# A helical minibinder against a CCHC-type zinc finger protein

The target is a CCHC-type zinc finger protein from Escallonia herrerae, possibly a single domain of it.

Target sequence: MVFVTLKDMGSDFHRLERFDGGDFVRWQRKMHFLPVTMKVYYVIVNPRPPEPGENEEESVTKTRERLRWDQDDEICRGHILNGMSNTLFDAYHTVKTAKELWNQLERRYITEDATSKRFIVSKFFDYKMVDGRSVMEQFNEIKSILDRYSQHKLALDEFIVVTSIIDKLPPSWKNFRNSLKHRKEDINLDELGTHLRIEEDLRKEEKSKSEGSNHFLSKLSKRKVNVMLRKTMKMKWNLEGANE

Starting binder, 70 residues: MKVDFSGMSKRQRFRYIQRRKSLAWILSTADDELAELLRSGRATGEAIAAVLREAAELIDIVMELYGIRN

Computed backbone of the complex, before any changes:
Amino acid sequence: MVFVTLKDMGSDFHRLERFDGGDFVRWQRKMHFLPVTMKVYYVIVNPRPPEPGENEEESVTKTRERLRWDQDDEICRGHILNGMSNTLFDAYHTVKTAKELWNQLERRYITEDATSKRFIVSKFFDYKMVDGRSVMEQFNEIKSILDRYSQHKLALDEFIVVTSIIDKLPPSWKNFRNSLKHRKEDINLDELGTHLRIEEDLRKEEKSKSEGSNHFLSKLSKRKVNVMLRKTMKMKWNLEGANE
Amino acid sequence: MKVDFSGMSKRQRFRYIQRRKSLAWILSTADDELAELLRSGRATGEAIAAVLREAAELIDIVMELYGIRN
Repeated sequence: MVFVTLKDMGSDFHRLERFDGGDFVRWQRKMHFLPVTMKVYYVIVNPRPPEPGENEEESVTKTRERLRWDQDDEICRGHILNGMSNTLFDAYHTVKTAKELWNQLERRYITEDATSKRFIVSKFFDYKMVDGRSVMEQFNEIKSILDRYSQHKLALDEFIVVTSIIDKLPPSWKNFRNSLKHRKEDINLDELGTHLRIEEDLRKEEKSKSEGSNHFLSKLSKRKVNVMLRKTMKMKWNLEGANE
Repeated sequence: MKVDFSGMSKRQRFRYIQRRKSLAWILSTADDELAELLRSGRATGEAIAAVLREAAELIDIVMELYGIRN
């Protein structure tokens, strides 16, 4: 057991000055250690486990995971609020999750320096995609984090970025991930996004086909559009002919 | 809850409630860890003591952070 480590962290947290709007990055760095020590920081980075789908049975293990996430979030949020001045506590205590609270503080108070860059980098590398959320939604979240890299003049090699994102794909995408890793040609970030969208659309199609949803409605809509387009072009032709 | 909140600021009330929630969280976490040790057949006296020691240290941290005095 390491008394010195946990006790020293407790003393540091105990002496942490409450955030009052100044020195945000310094405060955030010190505040970060408490949720990490209590193993609740992950709720800031990772999404809440999704609710089961309509008519979907959920295992006891999945239900426990989501409930644990909610408990951890409440603890993490409370620690962040406790580190704020009375004025800022009054302004932020209604924010419902630690992730949203942390993000609102970053958006309002973050300044450019080495510590800010460190926290932005951590958000990318700690990100893990989960099943049950759209992969394209999660991919776009990662791109948002990378856009902040540009704002801080951080550059990651695109090969490293793409490879890292492929490795973050959720467990149900294992075969697709492996197929991307065995490609003979490198792909850039935009191409990765296109591949992910196509694969997600195919998986939606397979689910819809097994549930009775089908391509028929898409063909009807296309036929209606084609009829409408022909009618519009015919009308335009008649008007132009009359005026010539 | 047996604590009289009259005379407490909103912040003081929050800290009291948060302290209780954090302590309950620590105990629940320790209980889950002990249950896992039993389930996995790894519940030695040393492993159990380590779980309880960590919980005690976290309790000390929580009591320092959320003391009644502001």

Every structure and outcome described here comes from computational prediction, and none is measured.

The starting design meets the target with two helices. On the first, R11 hydrogen-bonds to the backbone of target N82 and M84, F14 lies against target G78, L81, N82 and F89, and W25 rests among target M38, V40, Q71 and I75. Binder K21 and D32 form salt bridges with target E74 and R68, respectively. On the second helix, E57, I61 and L65 cover target L6, G10, F13 and L34, while Y66 hydrogen-bonds to target H79. Each trial makes several swaps in the running best, which is initially this design.

Trial 1. The swaps R11Q, F14L and Y66K are predicted to be strongly affinity-reducing. The variant finds no reliable pose, so its contacts are unknown. It gives up the arginine that bonds to the target backbone and the rings that lie against target F89 and H79, and any of these losses could be responsible.

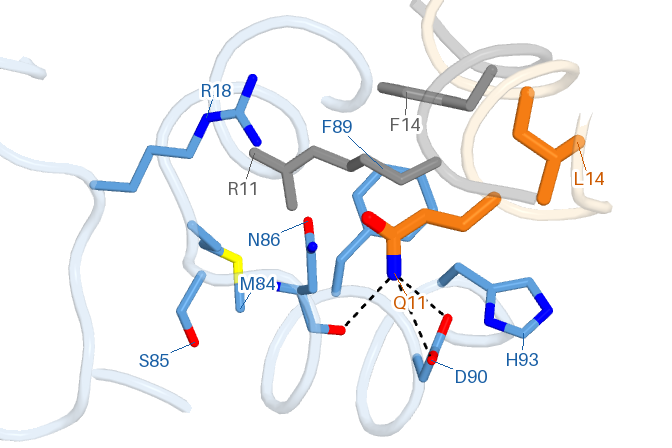
R11Q and F14L near target R18, M84, N86 and F89, with old side chains gray, new ones orange and target residues blue. Throughout, dashed lines are the polar contacts of just the one model drawn; the description keeps to bonds found in a majority of the models.

Trial 2. With F14A, Q18R and L65V, the binder is expected to grip the target far worse. Again the model cannot place it with confidence. Alanine and valine are smaller than the residues that cover target F89 and F13, while arginine brings bulk and charge beside target G78. Lost nonpolar packing is a plausible cause.

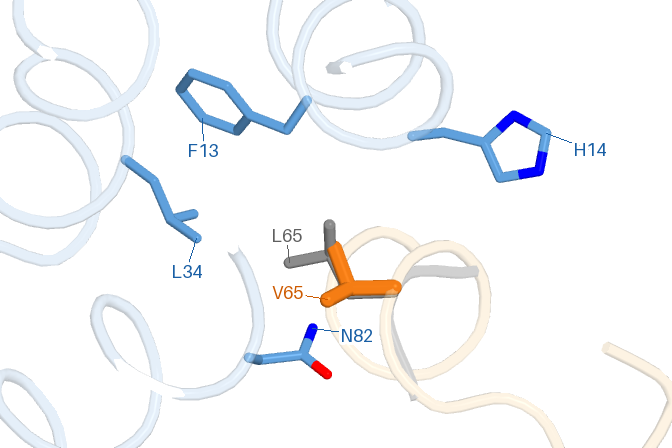
L65V near target F13, H14, L34 and N82, with the variant laid onto the earlier design's pose.

Trial 3. The variant carrying R15Q and W25H is predicted to associate more readily than the running best. Q15 keeps the hydrogen bond to target N82 without placing a positive charge beside target R18, which probably relieves repulsion. H25 stays against target M38, V40 and I75, trading the bond to target D72 for one to the M38 backbone. Binder E33 also gains a salt bridge with target K39. Both swaps are carried forward.

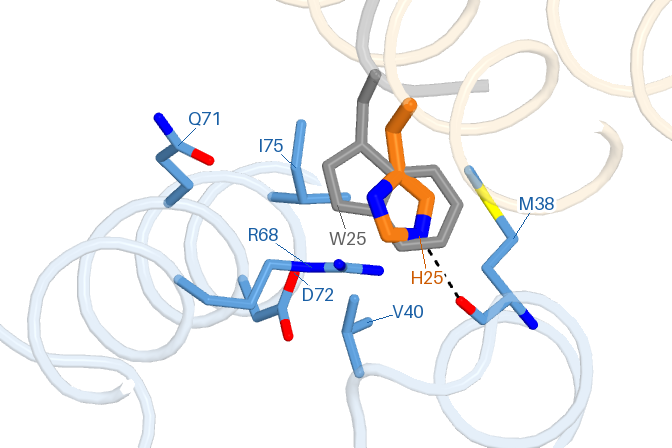
W25H among target M38, V40, D72 and I75.

Trial 4. When F14R, Q18G and E64Q are modelled, the complex is greatly destabilized. R14 still reaches target L81 and F89, but leaves G78 and N82 and brings its charge near target R77. G18 loses the glutamine's hold on target I75 and G78, and glycine tends to weaken helices. Position 64 only grazes the target either way, so the first two swaps are likelier causes.

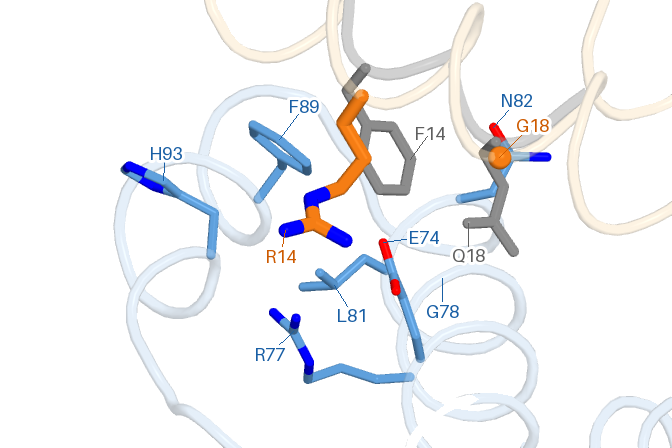
F14R and Q18G near target R77, G78, L81 and F89.

Trial 5. R11Y, L58W and E64H together are classed as sharply affinity-reducing in the prediction. Y11 hydrogen-bonds to target R18 and N82 but gives up the bonds to M84, S85 and N86 that arginine makes in the running best. W58 adds contact with target F13, and H64 stays marginal. The extra aromatic surface seems a poor exchange for the arginine's network.

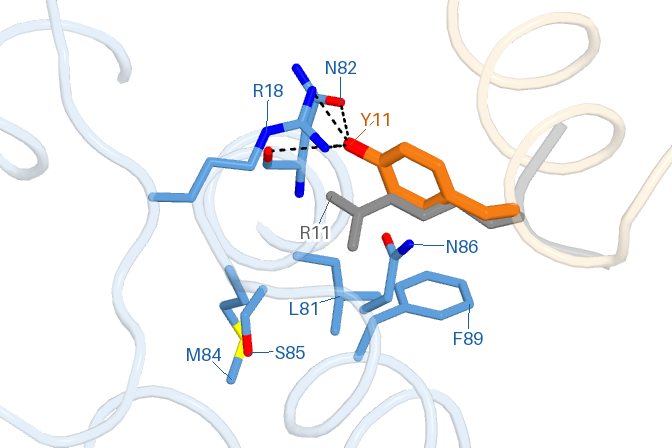
R11Y beside target R18, N82, M84, S85 and N86.

Trial 6. With F14L, I26V and E54A, the predicted grip is worse. L14 holds target L81 and F89 but no longer covers G78 and N82. The shorter V26 all but loses target M38, and position 54 remains peripheral. Staying hydrophobic is apparently not enough when the side chains fill less space.

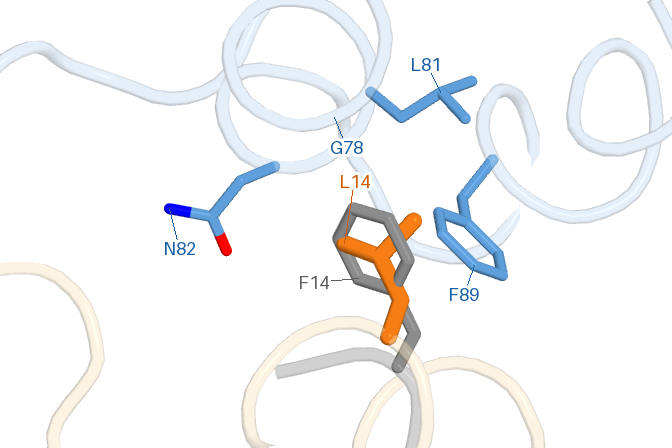
F14L against target G78, L81, N82 and F89.

Trial 7. The K10S, E57D and L65E variant is expected to associate about as readily as the running best. S10 lets go of target H93, and D57 keeps its contact with target L6 but loses the backbone bond there. E65 stays against target F13 and adds a hydrogen bond to N82. The changes may be minor or may cancel, and none is kept.

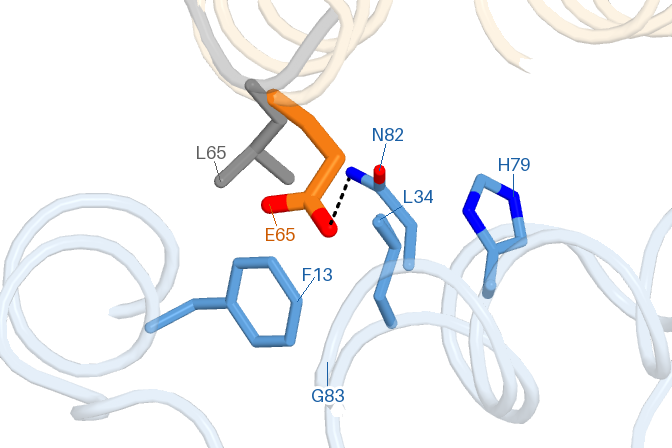
L65E near target F13, H79 and N82.

Trial 8. Modelling R11K, F14W and E57P gives a much less stable complex. K11 keeps hydrogen bonds to target M84 and N86 but loses those to N82 and S85. W14 touches the same target residues as phenylalanine, so the larger ring reaches nothing new. P57 lacks the glutamate's bond to the target L6 backbone, and proline may also distort the second helix.

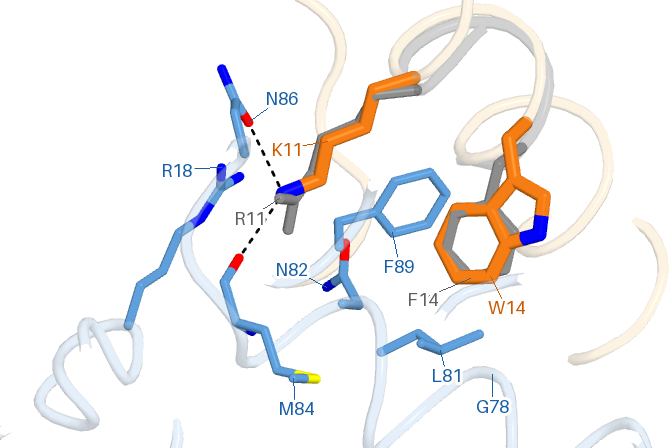
R11K and F14W near target L81, N82, M84, N86 and F89.

Trial 9. The pair R11K and L65Q is computed to be affinity-reducing. Q65 gains hydrogen bonds to the backbone of target F13 and H14, but K11 retains only the bond to target M84. Lysine preserves the charge, so the likely deficit is arginine's broad guanidinium group, which can donate to several acceptors at once.

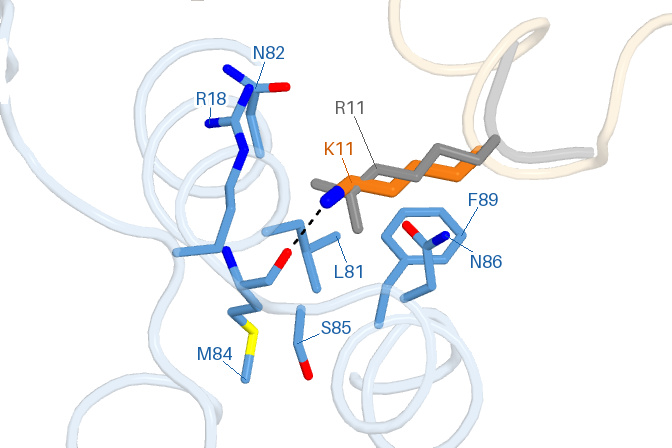
R11K beside target N82, M84, S85 and N86.

Trial 10. With R11I, I61V and Y66Q, the binder is predicted to hold the target far less well. I11 touches target N86 and F89, but its side chain cannot hydrogen-bond. Q66 loses both the packing and the bond to target H79, while V61 shifts from target K7 to F13. The polar anchors lost at 11 and 66 probably matter most.

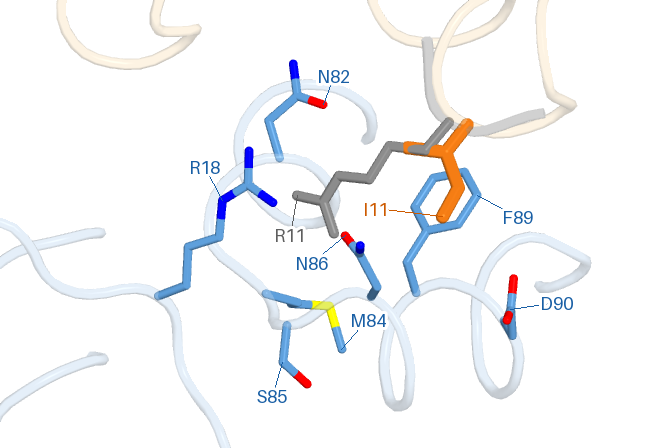
R11I near target M84, S85, N86 and F89.

Trial 11. The variant with T29N, E57L and L58K is modelled as associating more readily than the running best. N29 leaves target K39 and hydrogen-bonds to R68. L57 offers a nonpolar side chain to target F3 and L6. K58 lies along target T37 and M38 and bonds to the T37 backbone, despite the like charge of target K39 nearby. Meanwhile H25 moves from target M38 and V40 to bond with D72. All three swaps are carried forward, and the credit cannot be divided.

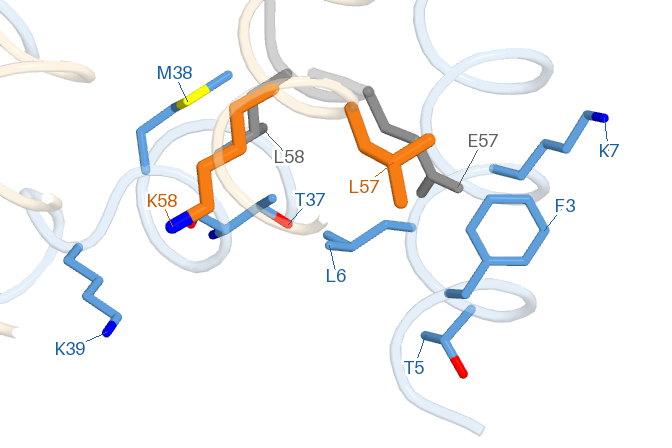
L58K and E57L near target F3, L6, T37, M38 and K39.

Trial 12. When H25W, E54D and L65R are modelled, the complex is essentially unaffected. W25 adds packing on target M38, V40 and Q71, but D54 loses target L6, and R65 exchanges contact with target F13 for a bond to the H79 backbone. Binder I26 also leaves target M38. Gains and losses appear to balance, and the running best stands.

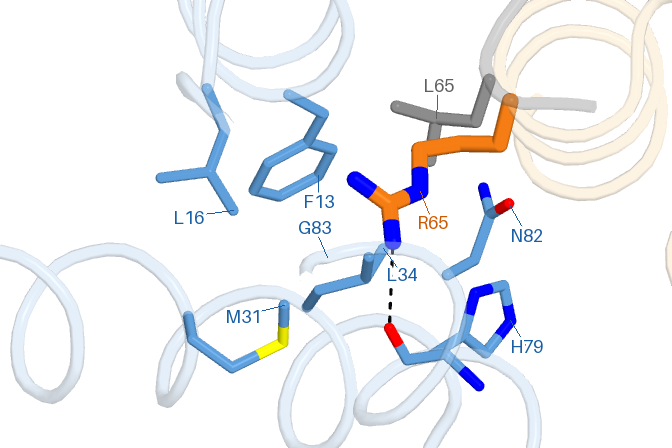
L65R near target F13, L34, H79 and N82.

Trial 13. I26M, D32E and L65E rate as strongly affinity-reducing in the model. M26 still meets target M38, and E32 keeps the salt bridge with target R68. E65 leaves target F13 and bonds to H79, while binder Y66 loses its hold on that histidine. The glutamate may displace the tyrosine here, although the same swap is tolerated in trial 7.

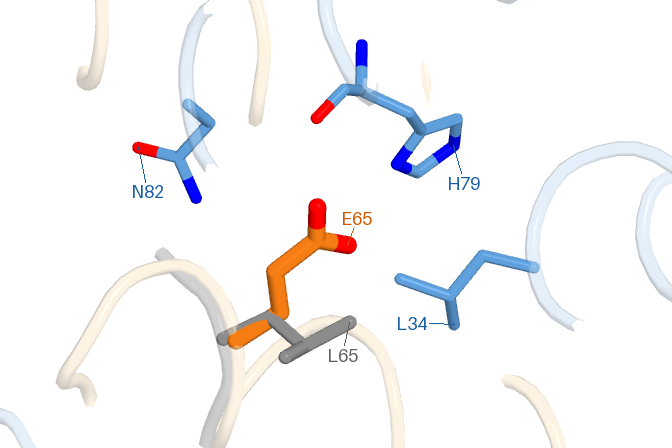
L65E near target L34, H79 and N82, with the old binder laid onto the new pose.

Trial 14. With Q18W, H25W and K58L, the binder is expected to grip less well. Both tryptophans widen the contact, W18 to target I75 and H79, and W25 to target M38 and K39. However, L58 cannot bond to the target T37 backbone, and binder N29 and D32 both release target R68. The added packing seemingly fails to repay these polar losses.

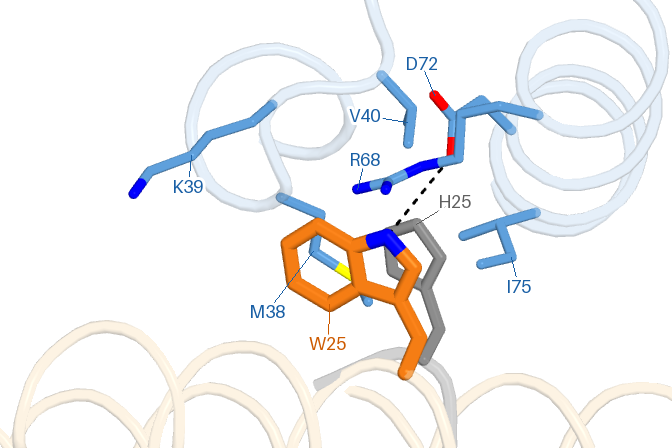
H25W among target M38, K39, R68, D72 and I75.

Trial 15. The H25F, R53Y and L65N variant is predicted to associate less readily than the running best. F25 lies against target Q71, E74 and I75 but has no donor for D72. Y53 loses the arginine's contact with target F3. N65 bonds to target H79 but leaves F13 and L34. Each swap surrenders something, so the cost may be shared.

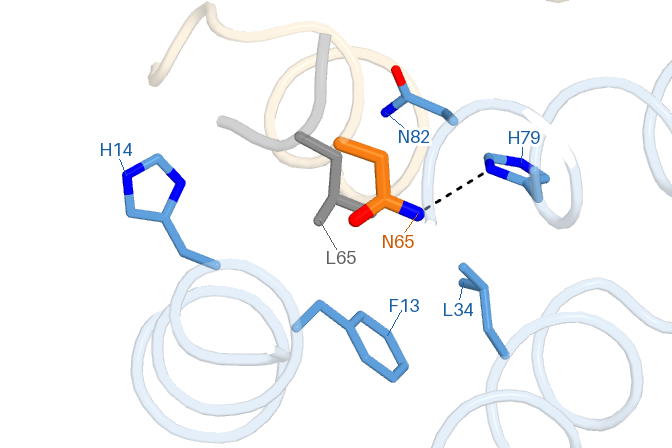
L65N near target F13, L34, H79 and N82.

Trial 16. With N29F, I61L and L65S in the model, the complex is greatly destabilized. F29 trades the hydrogen bond to target R68 for contact with K39. L61 moves from target G10, F13 and M38 to F33, L34 and T37, and the small S65 loses target L34. Binder K58 also slips from target T37 and M38, suggesting that the second helix sits less well.

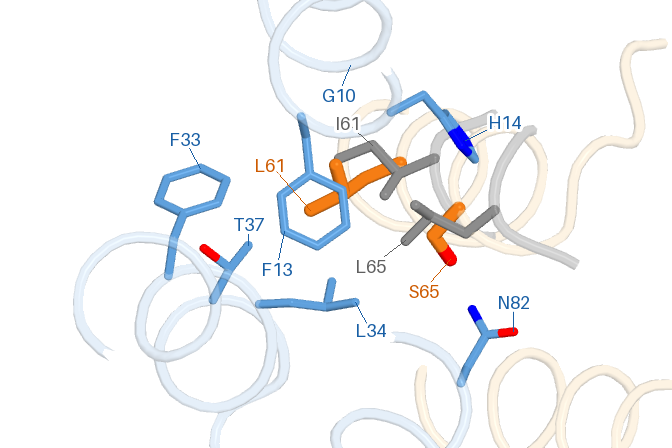
I61L and L65S near target G10, F13, F33, L34 and T37.

Trial 17. The combination of H25W, D60R and L65Q is predicted to be affinity-enhancing. W25 keeps the bond to target D72 and adds packing on M38, V40 and Q71. Q65 retains target L34, reaches H79 and bonds to the F13 backbone. Position 60 makes no lasting contact before or after, while binder E54 replaces E33 as the salt-bridge partner of target K39. H25W and L65Q each also occur in weaker variants, so their value may depend on the accompanying swaps. All three are carried forward.

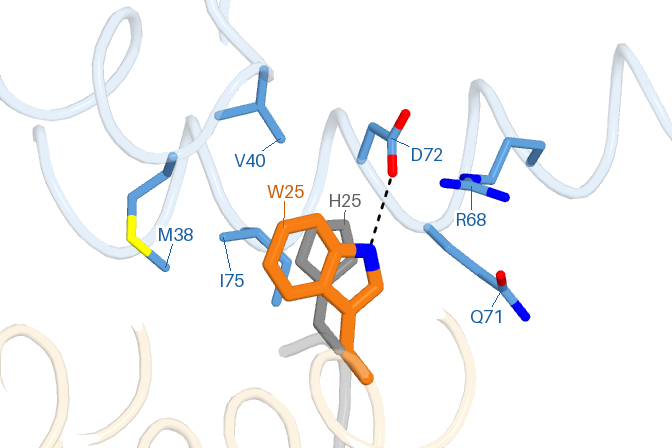
H25W among target M38, V40, Q71, D72 and I75.

Trial 18. With N29T, K58E and Q65R, the computed grip is far worse. T29 still bonds to target R68, and E58 still touches target M38. R65 keeps the bond to the target F13 backbone but leaves H79, while binder E54 and I61 lose packing on target K39 and M38, respectively. These modest changes do not explain so large a drop.

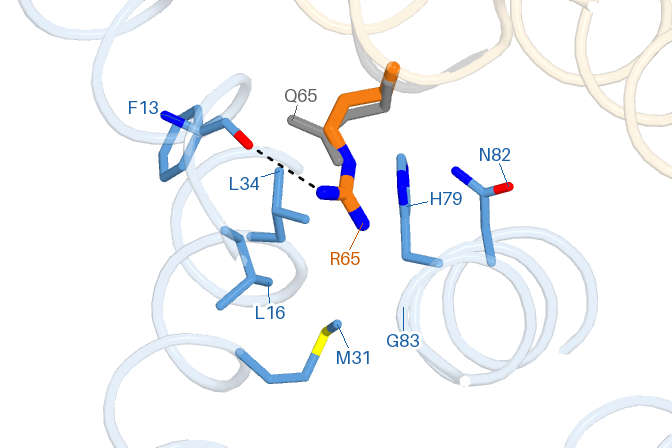
Q65R near target F13, L34, H79 and N82.

The best design overall comes from trial 17 and is predicted, with a confidently placed interface, to bind far better than the start. It carries R15Q, T29N, E57L, L58K, D60R and L65Q, with the original W25 restored.

Final binder: MKVDFSGMSKRQRFQYIQRRKSLAWILSNADDELAELLRSGRATGEAIAAVLREAALKIRIVMEQYGIRN

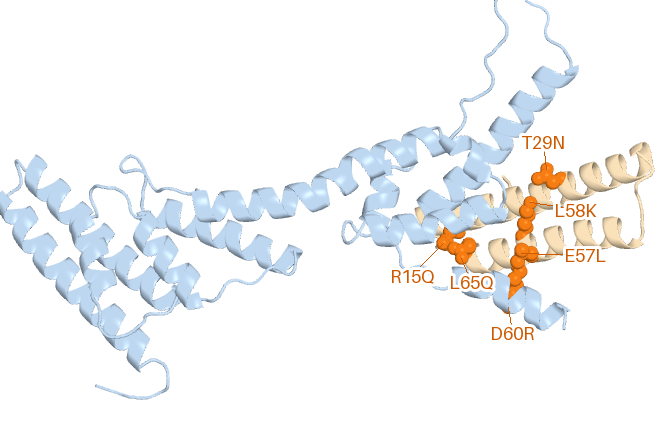
The whole final complex, with the target pale blue, the binder pale orange and the side chains that differ from the start as orange spheres.

The predictions favor three anchors around target N82: R11 for hydrogen bonds to the stretch from N82 to N86, F14 for the surface formed by target G78, L81 and F89, and Y66 for target H79. Every variant replacing one of them fares worse, although always alongside other swaps.

Elsewhere they favor a neutral hydrogen-bonding side chain at binder position 15, a ring at 25 that can cover target I75 and donate to D72, and a polar partner for target R68 at 29. On the second helix, the preferred set is nonpolar L57 and I61 over target L6 and F13, the long K58 along target M38, and Q65, which combines packing with a bond to the target backbone. Positions 25 and 65 accept more than one side chain, depending on context.

The models argue against shrinking or charging F14, treating lysine as a substitute for R11, putting glycine or proline in the helices, and adding bulk at the expense of established hydrogen bonds.